# An antibody Fv against a cyanobacterial nucleotidyltransferase domain

An isoleucine on a strand of the target, with three hydrophobic antibody side chains gathered around it, is the landmark of this site. Next to it runs a helix rich in glutamate. The target is a nucleotidyltransferase domain-containing protein from Cyanophyceae, and the binder is an antibody Fv.

Target sequence: MTNSIPYLDYWRKRQQRQQEYHQKLAKAAREKVQEIAELLIAEYPIQKIILFGSLVKGNFHAESDLDLAVAGIPESLYFEALAKVNHISDRPVDLKPLESLDEHFLKKVIATGECIYASDDSDTITGDYHRHQQ

Starting design: VH: EVQLVQSGAEVKKPGSSVKVSCKASGGTFSNYVISWVRQAPGQGLEWMGVITLIFERIDYAQKFQGRVTITADESTSTAYMELSSLRSEDTAVYYCARSGNFIPPGGIHYWGQGTLVTVSS VL: NFMLTQPHSVSESPGKTVTISCTRSSGSSLRSFFQWYQQRPGSAPTTVIYRDTNRPSGVPDRFSGSIDSSSNSASLTISGLKTEDEADYYCQSRDRSVRAYVFGGGTKLTVL

Modelled complex:
């Protein structure tokens, strides 16, 4: 009785602490995503920004990248944009142009991603991709 | 279409608190970026803080840090601004204001009607 | 961090053109958009220019916004000036380094 209770309690507490750590990482990452998005919107003719990957899926951890799909960055400026967003981030930023995604990956990003910005000229996304599709 | 309707005027004593409400309609509340801006009589516009609902993030102007609390209730589509330890210098019209984008850099497109708060003894 | 400086007042006759300047002080090098708000006495502000040059629906095309090549200053130009344009005008930008909105001190436009 006593040996099983302390053993189970130890593992339960360890699992809880790990979950709390990952939640803290995800919250900090979302704050960084806002900073990255503001940079992009201020400096480029952004039409849309979709957050995807582990941060949206809920399995974000210490080695996770920040995954963003964006529309509206001119091709000639994409390397510059990528360098700028990585300069202000404490973890790698994967910046994918929506215009160049293959059909399969594009459908996945739209279906599972969270839209965090759409310009007034964007034709489609009103709330469907923010906050995990309520 | 988009409307921001604020609570009515209030008269407060120094040292007390005021909580102004801002009910939003005409869109999806969780997408809103809502700023609070005040204007003392005969003075200009002064930004107090912003809530970015999609990120559950609140940023306060340094001047008001520690005295202002911004909250929101998604079930009623209502944002709140509470200012504590009121002084006569806090007499102003308080506006809630919404940007037309999910993220703050786009500026303000929609303004509430304003709430006059008078602080007097 | 930075401040936005506007003239305290400007005046001009009906039918003429007025330009209101807005200059960002030294401090942040981060690019940010400029907005312009019109406020008539006793009323809430309304947006007349957003993102440097864009007019919201319903704003007359005689209102125009511009920025200099360094994006360090902005101007609101009102052509064909009308008596109903008499109002206070505020410029605004965002200080991205501290995630704050910054308003200019306002300009009172008098139409004589």

Binder residues are marked VH or VL and numbered sequentially along each chain, not by an antibody scheme. All structures and binding outcomes here are computed predictions rather than measurements.

At the start, VH I54, VH F55 and VH F102 surround that isoleucine, target I116. VH I103, VH P105 and VL F33 lie against the helix around target I41, while VL R94, VL R96 and VL R99 pair with target E38, E43 and E35, respectively. Each candidate is made from the current lead, the best design so far, and compared with it.

## The VH loops

Could VH T28M with VH R57E boost the binder's affinity for the target?

No, the pair is predicted to reduce binding, and the starting design remains the current lead. VH R57 in CDR-H2 rests against target E31, while VH T28 in CDR-H1 has no stable contact. A glutamate facing target E31 may be repelled, but the candidate cannot be placed reliably on the target, and neither substitution is tested alone.

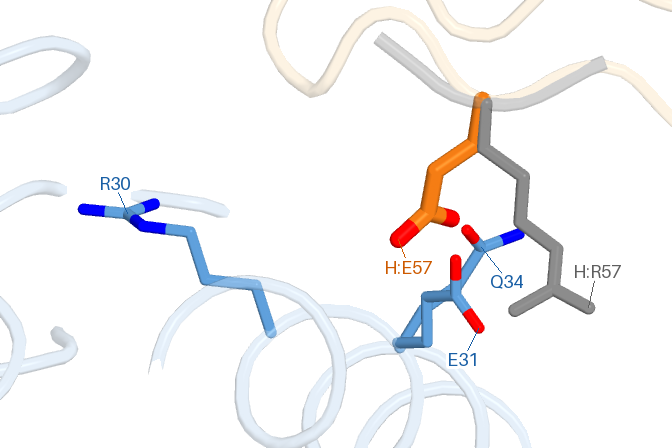
VH R57E, laid onto the earlier design's pose near target R30, E31 and Q34, with the old side chain in gray, the new one in orange and target residues in blue. The close-ups each come from a single predicted structure, whose polar contacts are dashed; the discussion ignores those that don't recur across predictions.

Which binds more strongly, the current lead or a candidate with VH E56G and VH G106L?

The candidate is predicted to be stronger, and both substitutions are carried forward. VH position 56 only grazes target K27 with either residue. VH G106 in CDR-H3 has no lasting contact, whereas the leucine lies against target Y117. The binder also shifts, and VH N101 gains a hydrogen bond to the backbone of target A118. Added nonpolar contact may help, as may a more flexible CDR-H2, but their shares cannot be separated.

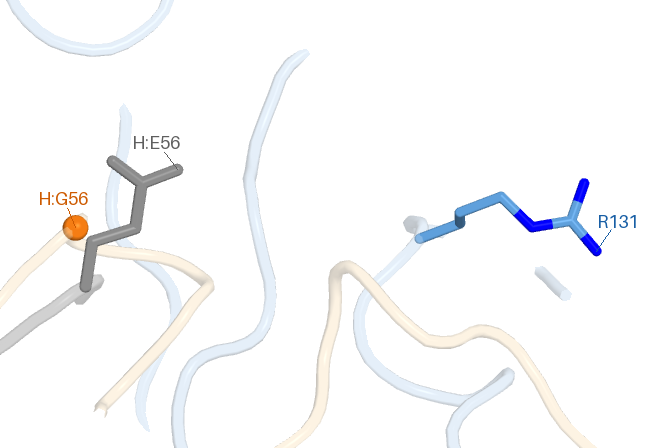
VH E56G, shown with target R131.

Does binding survive VH P105L intact?

Yes, and it is predicted to improve, so this candidate becomes the current lead. The proline by now touches only target E38, while the leucine reaches E38, I41 and A42, probably covering the helix's nonpolar patch more fully. Elsewhere, the VH G56 backbone gains a hydrogen bond to target K27 and VL R96 regains its salt bridge with target E43, while VL R99 loses its bridge with target E35.

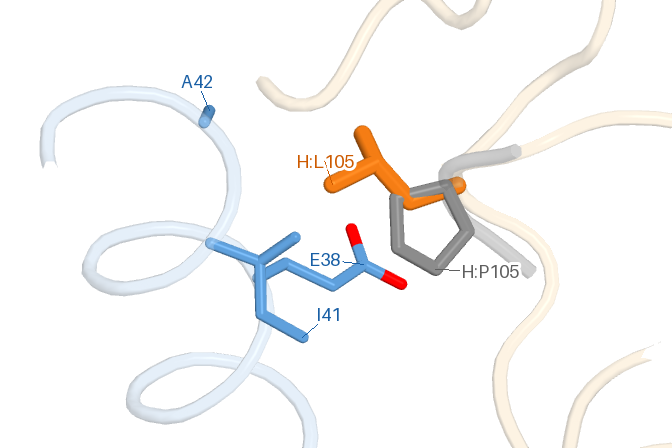
VH P105L with target E38, I41 and A42.

Is the binder improved by VH H109A?

It appears not: predicted binding is about the same, and the substitution is set aside. The histidine has no regular partner on the target, and the alanine only brushes target T126. This CDR-H3 position seems to contribute little either way.

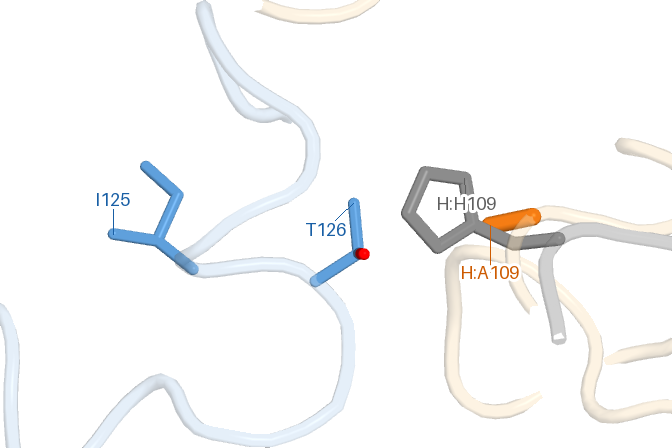
VH H109A with target I125 and T126.

## CDR-H3 and the VL loops

Could VH F102W together with VL F33Y strengthen binding?

No, binding is expected to weaken, and the current lead stays. VH F102 lies against target C115, I116, Y129 and H130, and the tryptophan trades C115 and Y129 for Y117 and A118. VL F33 in CDR-L1 covers target I41 and A42. The tyrosine stays on I41 and hydrogen-bonds to its backbone, but leaves A42. This candidate alone cannot show which substitution is responsible.

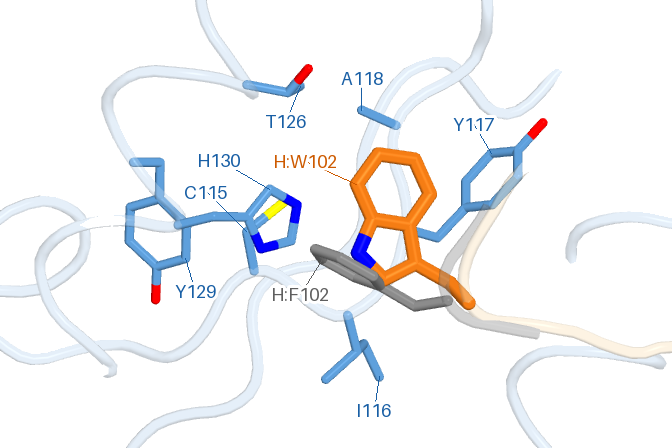
VH F102W with target C115, I116, Y117, A118, Y129 and H130.

Between VL R96K and the current lead, which holds the target more tightly?

The current lead does, by a large predicted margin, so the arginine stays. VL R96 in CDR-L3 rests on target L39 and forms a salt bridge with target E43. With lysine, no dependable bound arrangement emerges. Both residues are positive, which suggests that arginine's longer reach and flat, hydrogen-bonding tip matter beyond its charge.

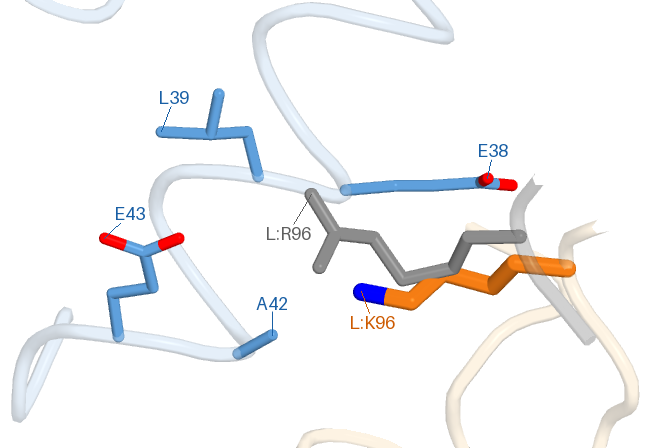
VL R96K with target E38, L39, A42 and E43.

Does binding hold up under VL S57L?

Yes, it is predicted to stay about level, and the substitution is not kept. Neither serine nor leucine at this CDR-L2 position makes steady contact with the target. VH Y110 picks up a hydrogen bond to the backbone of target I125, with no evident benefit.

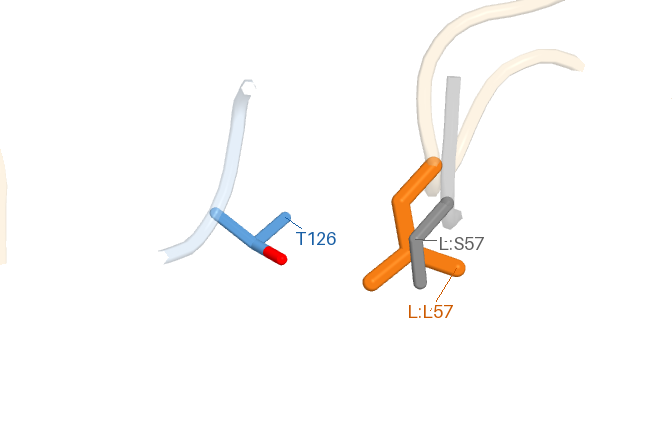
VL S57L with target T126.

Is the binder improved by VL F33Y alone?

It appears not: modelled binding worsens, and the phenylalanine stays. Both rings cover target I41 and A42, and the tyrosine adds a hydrogen bond to the I41 backbone. Taking the hydroxyl out of water may cost more than that bond returns. This substitution could explain the earlier decline alongside VH F102W, whose own effect remains unknown.

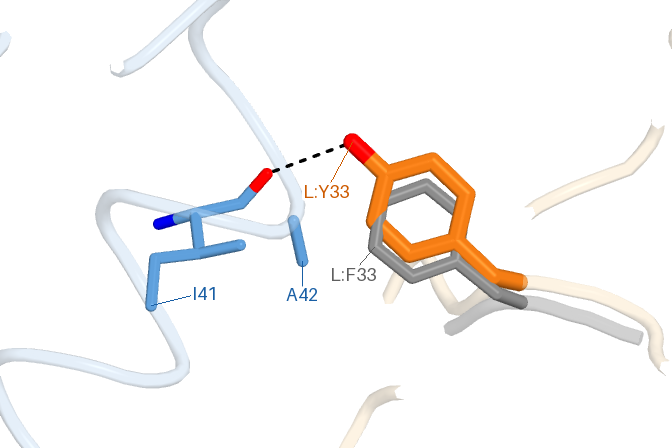
VL F33Y with target I41 and A42.

## CDR-H1 and CDR-H2

Could VH N31R raise affinity for the target?

Yes, it is predicted to, and this candidate becomes the current lead. The asparagine skims target Y129 and H130, and the arginine only skims target C115, so direct contacts do not explain the gain. The binder does settle differently on the target, which may point to an indirect effect.

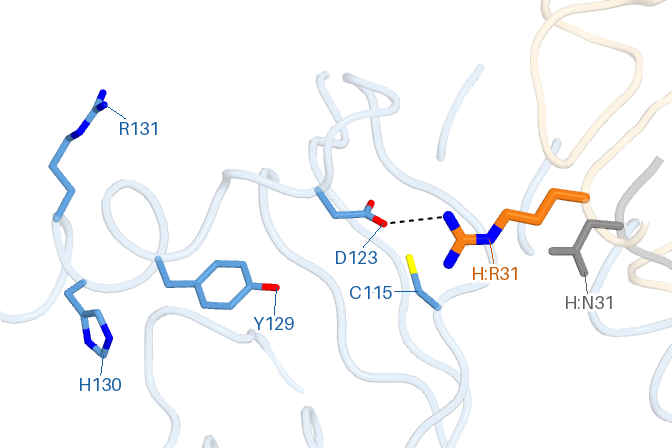
VH N31R with target C115, D123, Y129, H130 and R131.

How does a candidate with VH T52Q and VH F55M rank against the current lead?

The current lead is predicted to bind far more strongly, and neither substitution is kept. VH T52 leans on target Q34, and the glutamine hydrogen-bonds to it instead. VH F55 spans target V33, Q34 and I116, while the methionine exchanges V33 for R30. Nearby, VH I54 loses both its backbone hydrogen bond to target R30 and its contact with target I116. The bridge from VL R96 to target E43 also breaks. Two flexible side chains may seat this loop less well than a compact threonine and a rigid ring, though neither can be singled out.

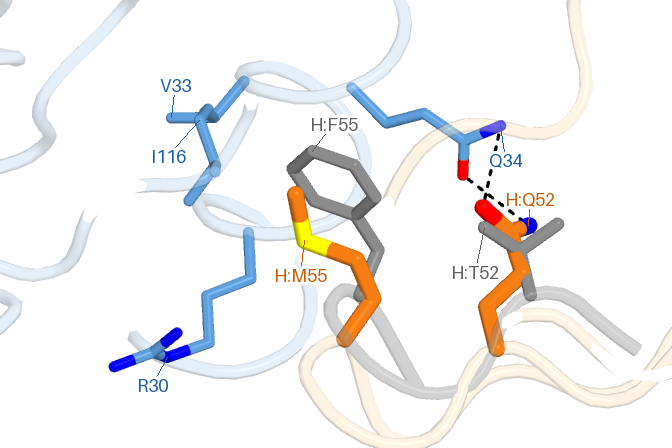
VH F55M and VH T52Q with target R30, V33, Q34 and I116.

## CDR-H3 and CDR-L3

Does binding survive VH I103F with VL R94K intact?

No, it is predicted to weaken sharply, and the current lead stands. VH I103 sits on target E38 and I41, and the phenylalanine also reaches target Q34, A37, I116 and Y117. VL R94 both lies along target E38 and forms a salt bridge with it, whereas the lysine keeps only the bridge. The binder shifts, with VH R57 gaining a bridge to target E35 and VH I54 leaving target I116. The larger ring may act as a wedge despite its extra contacts, or the lysine may support E38 less well.

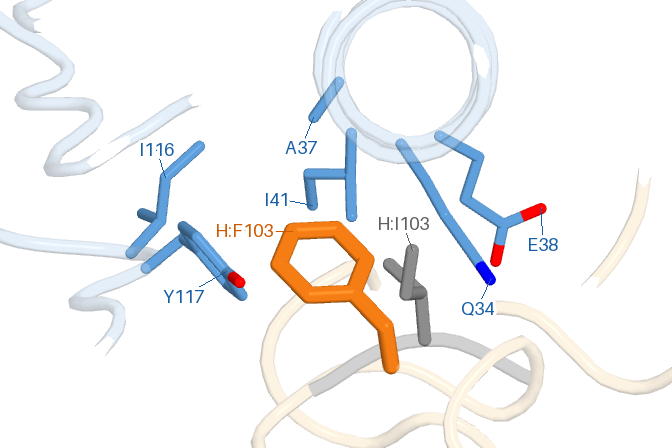
VH I103F with target Q34, A37, E38, I41, I116 and Y117.

Is the binder, now carrying VH R31, improved by VL R96K?

It appears not: computed binding is far worse, and the arginine again stays. The lysine gives up target L39 and E43 and only brushes target E38. The binder moves, and VL R94 no longer lies along that glutamate. The same result in two backgrounds supports the inference that charge alone is not enough here.

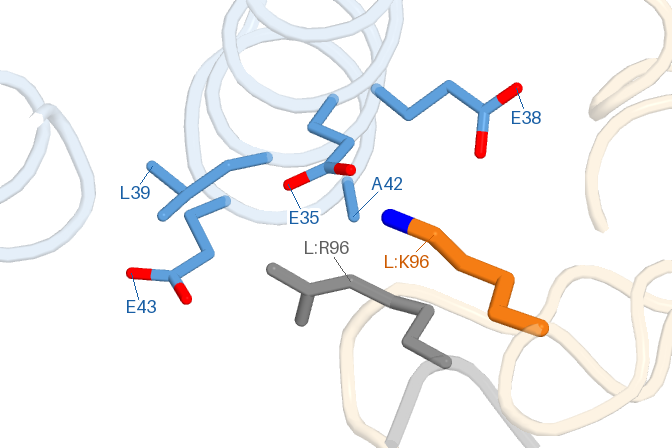
VL R96K with target E35, E38, L39, A42 and E43.

Could VH F102K tighten binding?

No, binding is expected to stay about level, so the phenylalanine is retained. Its ring now runs along target C115 through A118. The lysine still touches target I116, hydrogen-bonds to the backbone of target C115 and forms a salt bridge with target D121. As the binder shifts, VH G100 and target T124 form a hydrogen bond between their backbones, and VH P104 meets target Q34. These gains plausibly offset the lost aromatic contact.

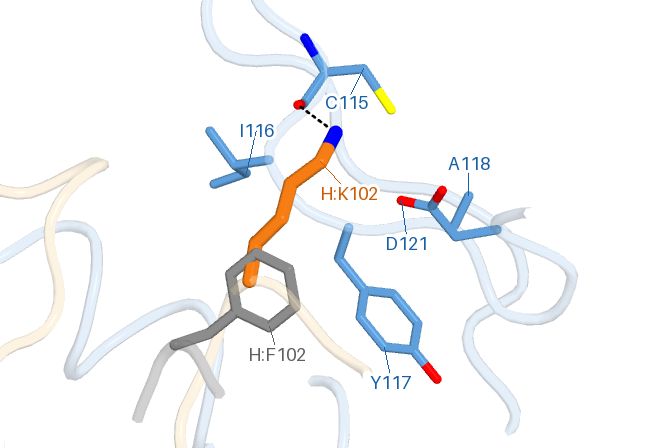
VH F102K with target C115, I116, Y117, A118 and D121.

Which binds more strongly, VH N101R or the current lead?

The current lead is predicted to be stronger and is kept. VH N101 now only grazes target D121, whereas the arginine forms a salt bridge with it and rests on target T124. These added contacts do not explain the decline, although the accompanying shift of the binder may carry a cost.

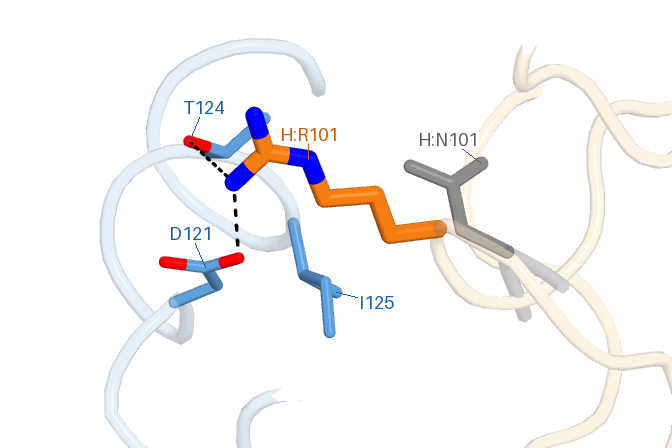
VH N101R with target D121, T124 and I125.

## The whole interface

The best design overall carries VH N31R, VH E56G, VH P105L and VH G106L. It is predicted to bind far better than the starting design, with moderate confidence in the modelled interface.

Final design: VH: EVQLVQSGAEVKKPGSSVKVSCKASGGTFSRYVISWVRQAPGQGLEWMGVITLIFGRIDYAQKFQGRVTITADESTSTAYMELSSLRSEDTAVYYCARSGNFIPLLGIHYWGQGTLVTVSS VL: NFMLTQPHSVSESPGKTVTISCTRSSGSSLRSFFQWYQQRPGSAPTTVIYRDTNRPSGVPDRFSGSIDSSSNSASLTISGLKTEDEADYYCQSRDRSVRAYVFGGGTKLTVL

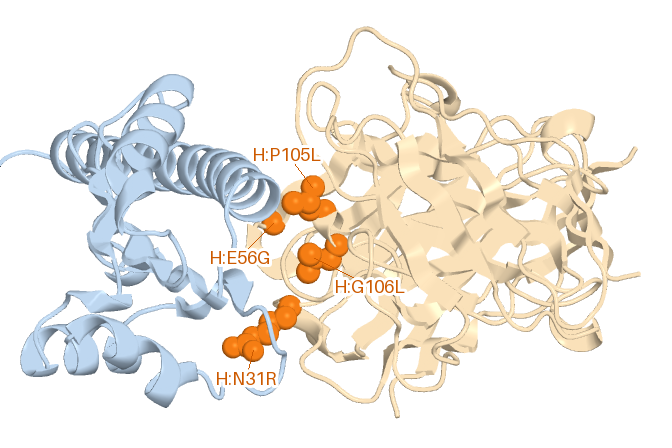
The whole final complex, with the target in pale blue, the binder in pale orange and the side chains that differ from the start as orange spheres.

What does this target want from a binder?

The predictions favor nonpolar cover over two patches. VH I54, VH F55 and VH F102 gather on target I116, although lysine does about as well at VH 102. VH I103, VH L105 and VL F33 cover the helix around target I41 and A42, with leucine preferred to proline at VH 105. Beside that patch, the favored designs keep arginine at VL 94 and VL 96, facing target E38 and E43. The predictions also favor arginine at VH 31, for unclear reasons, and VH G56 with VH L106 as a pair.

They argue against lysine at VL 96 in particular, and against tyrosine at VL 33 and arginine at VH 101. VH R57E, VH T52Q, VH F55M, VH I103F and VL R94K also warrant caution, though each is seen only in a pair. On this target, a new hydrogen bond or salt bridge does not by itself mean better predicted binding.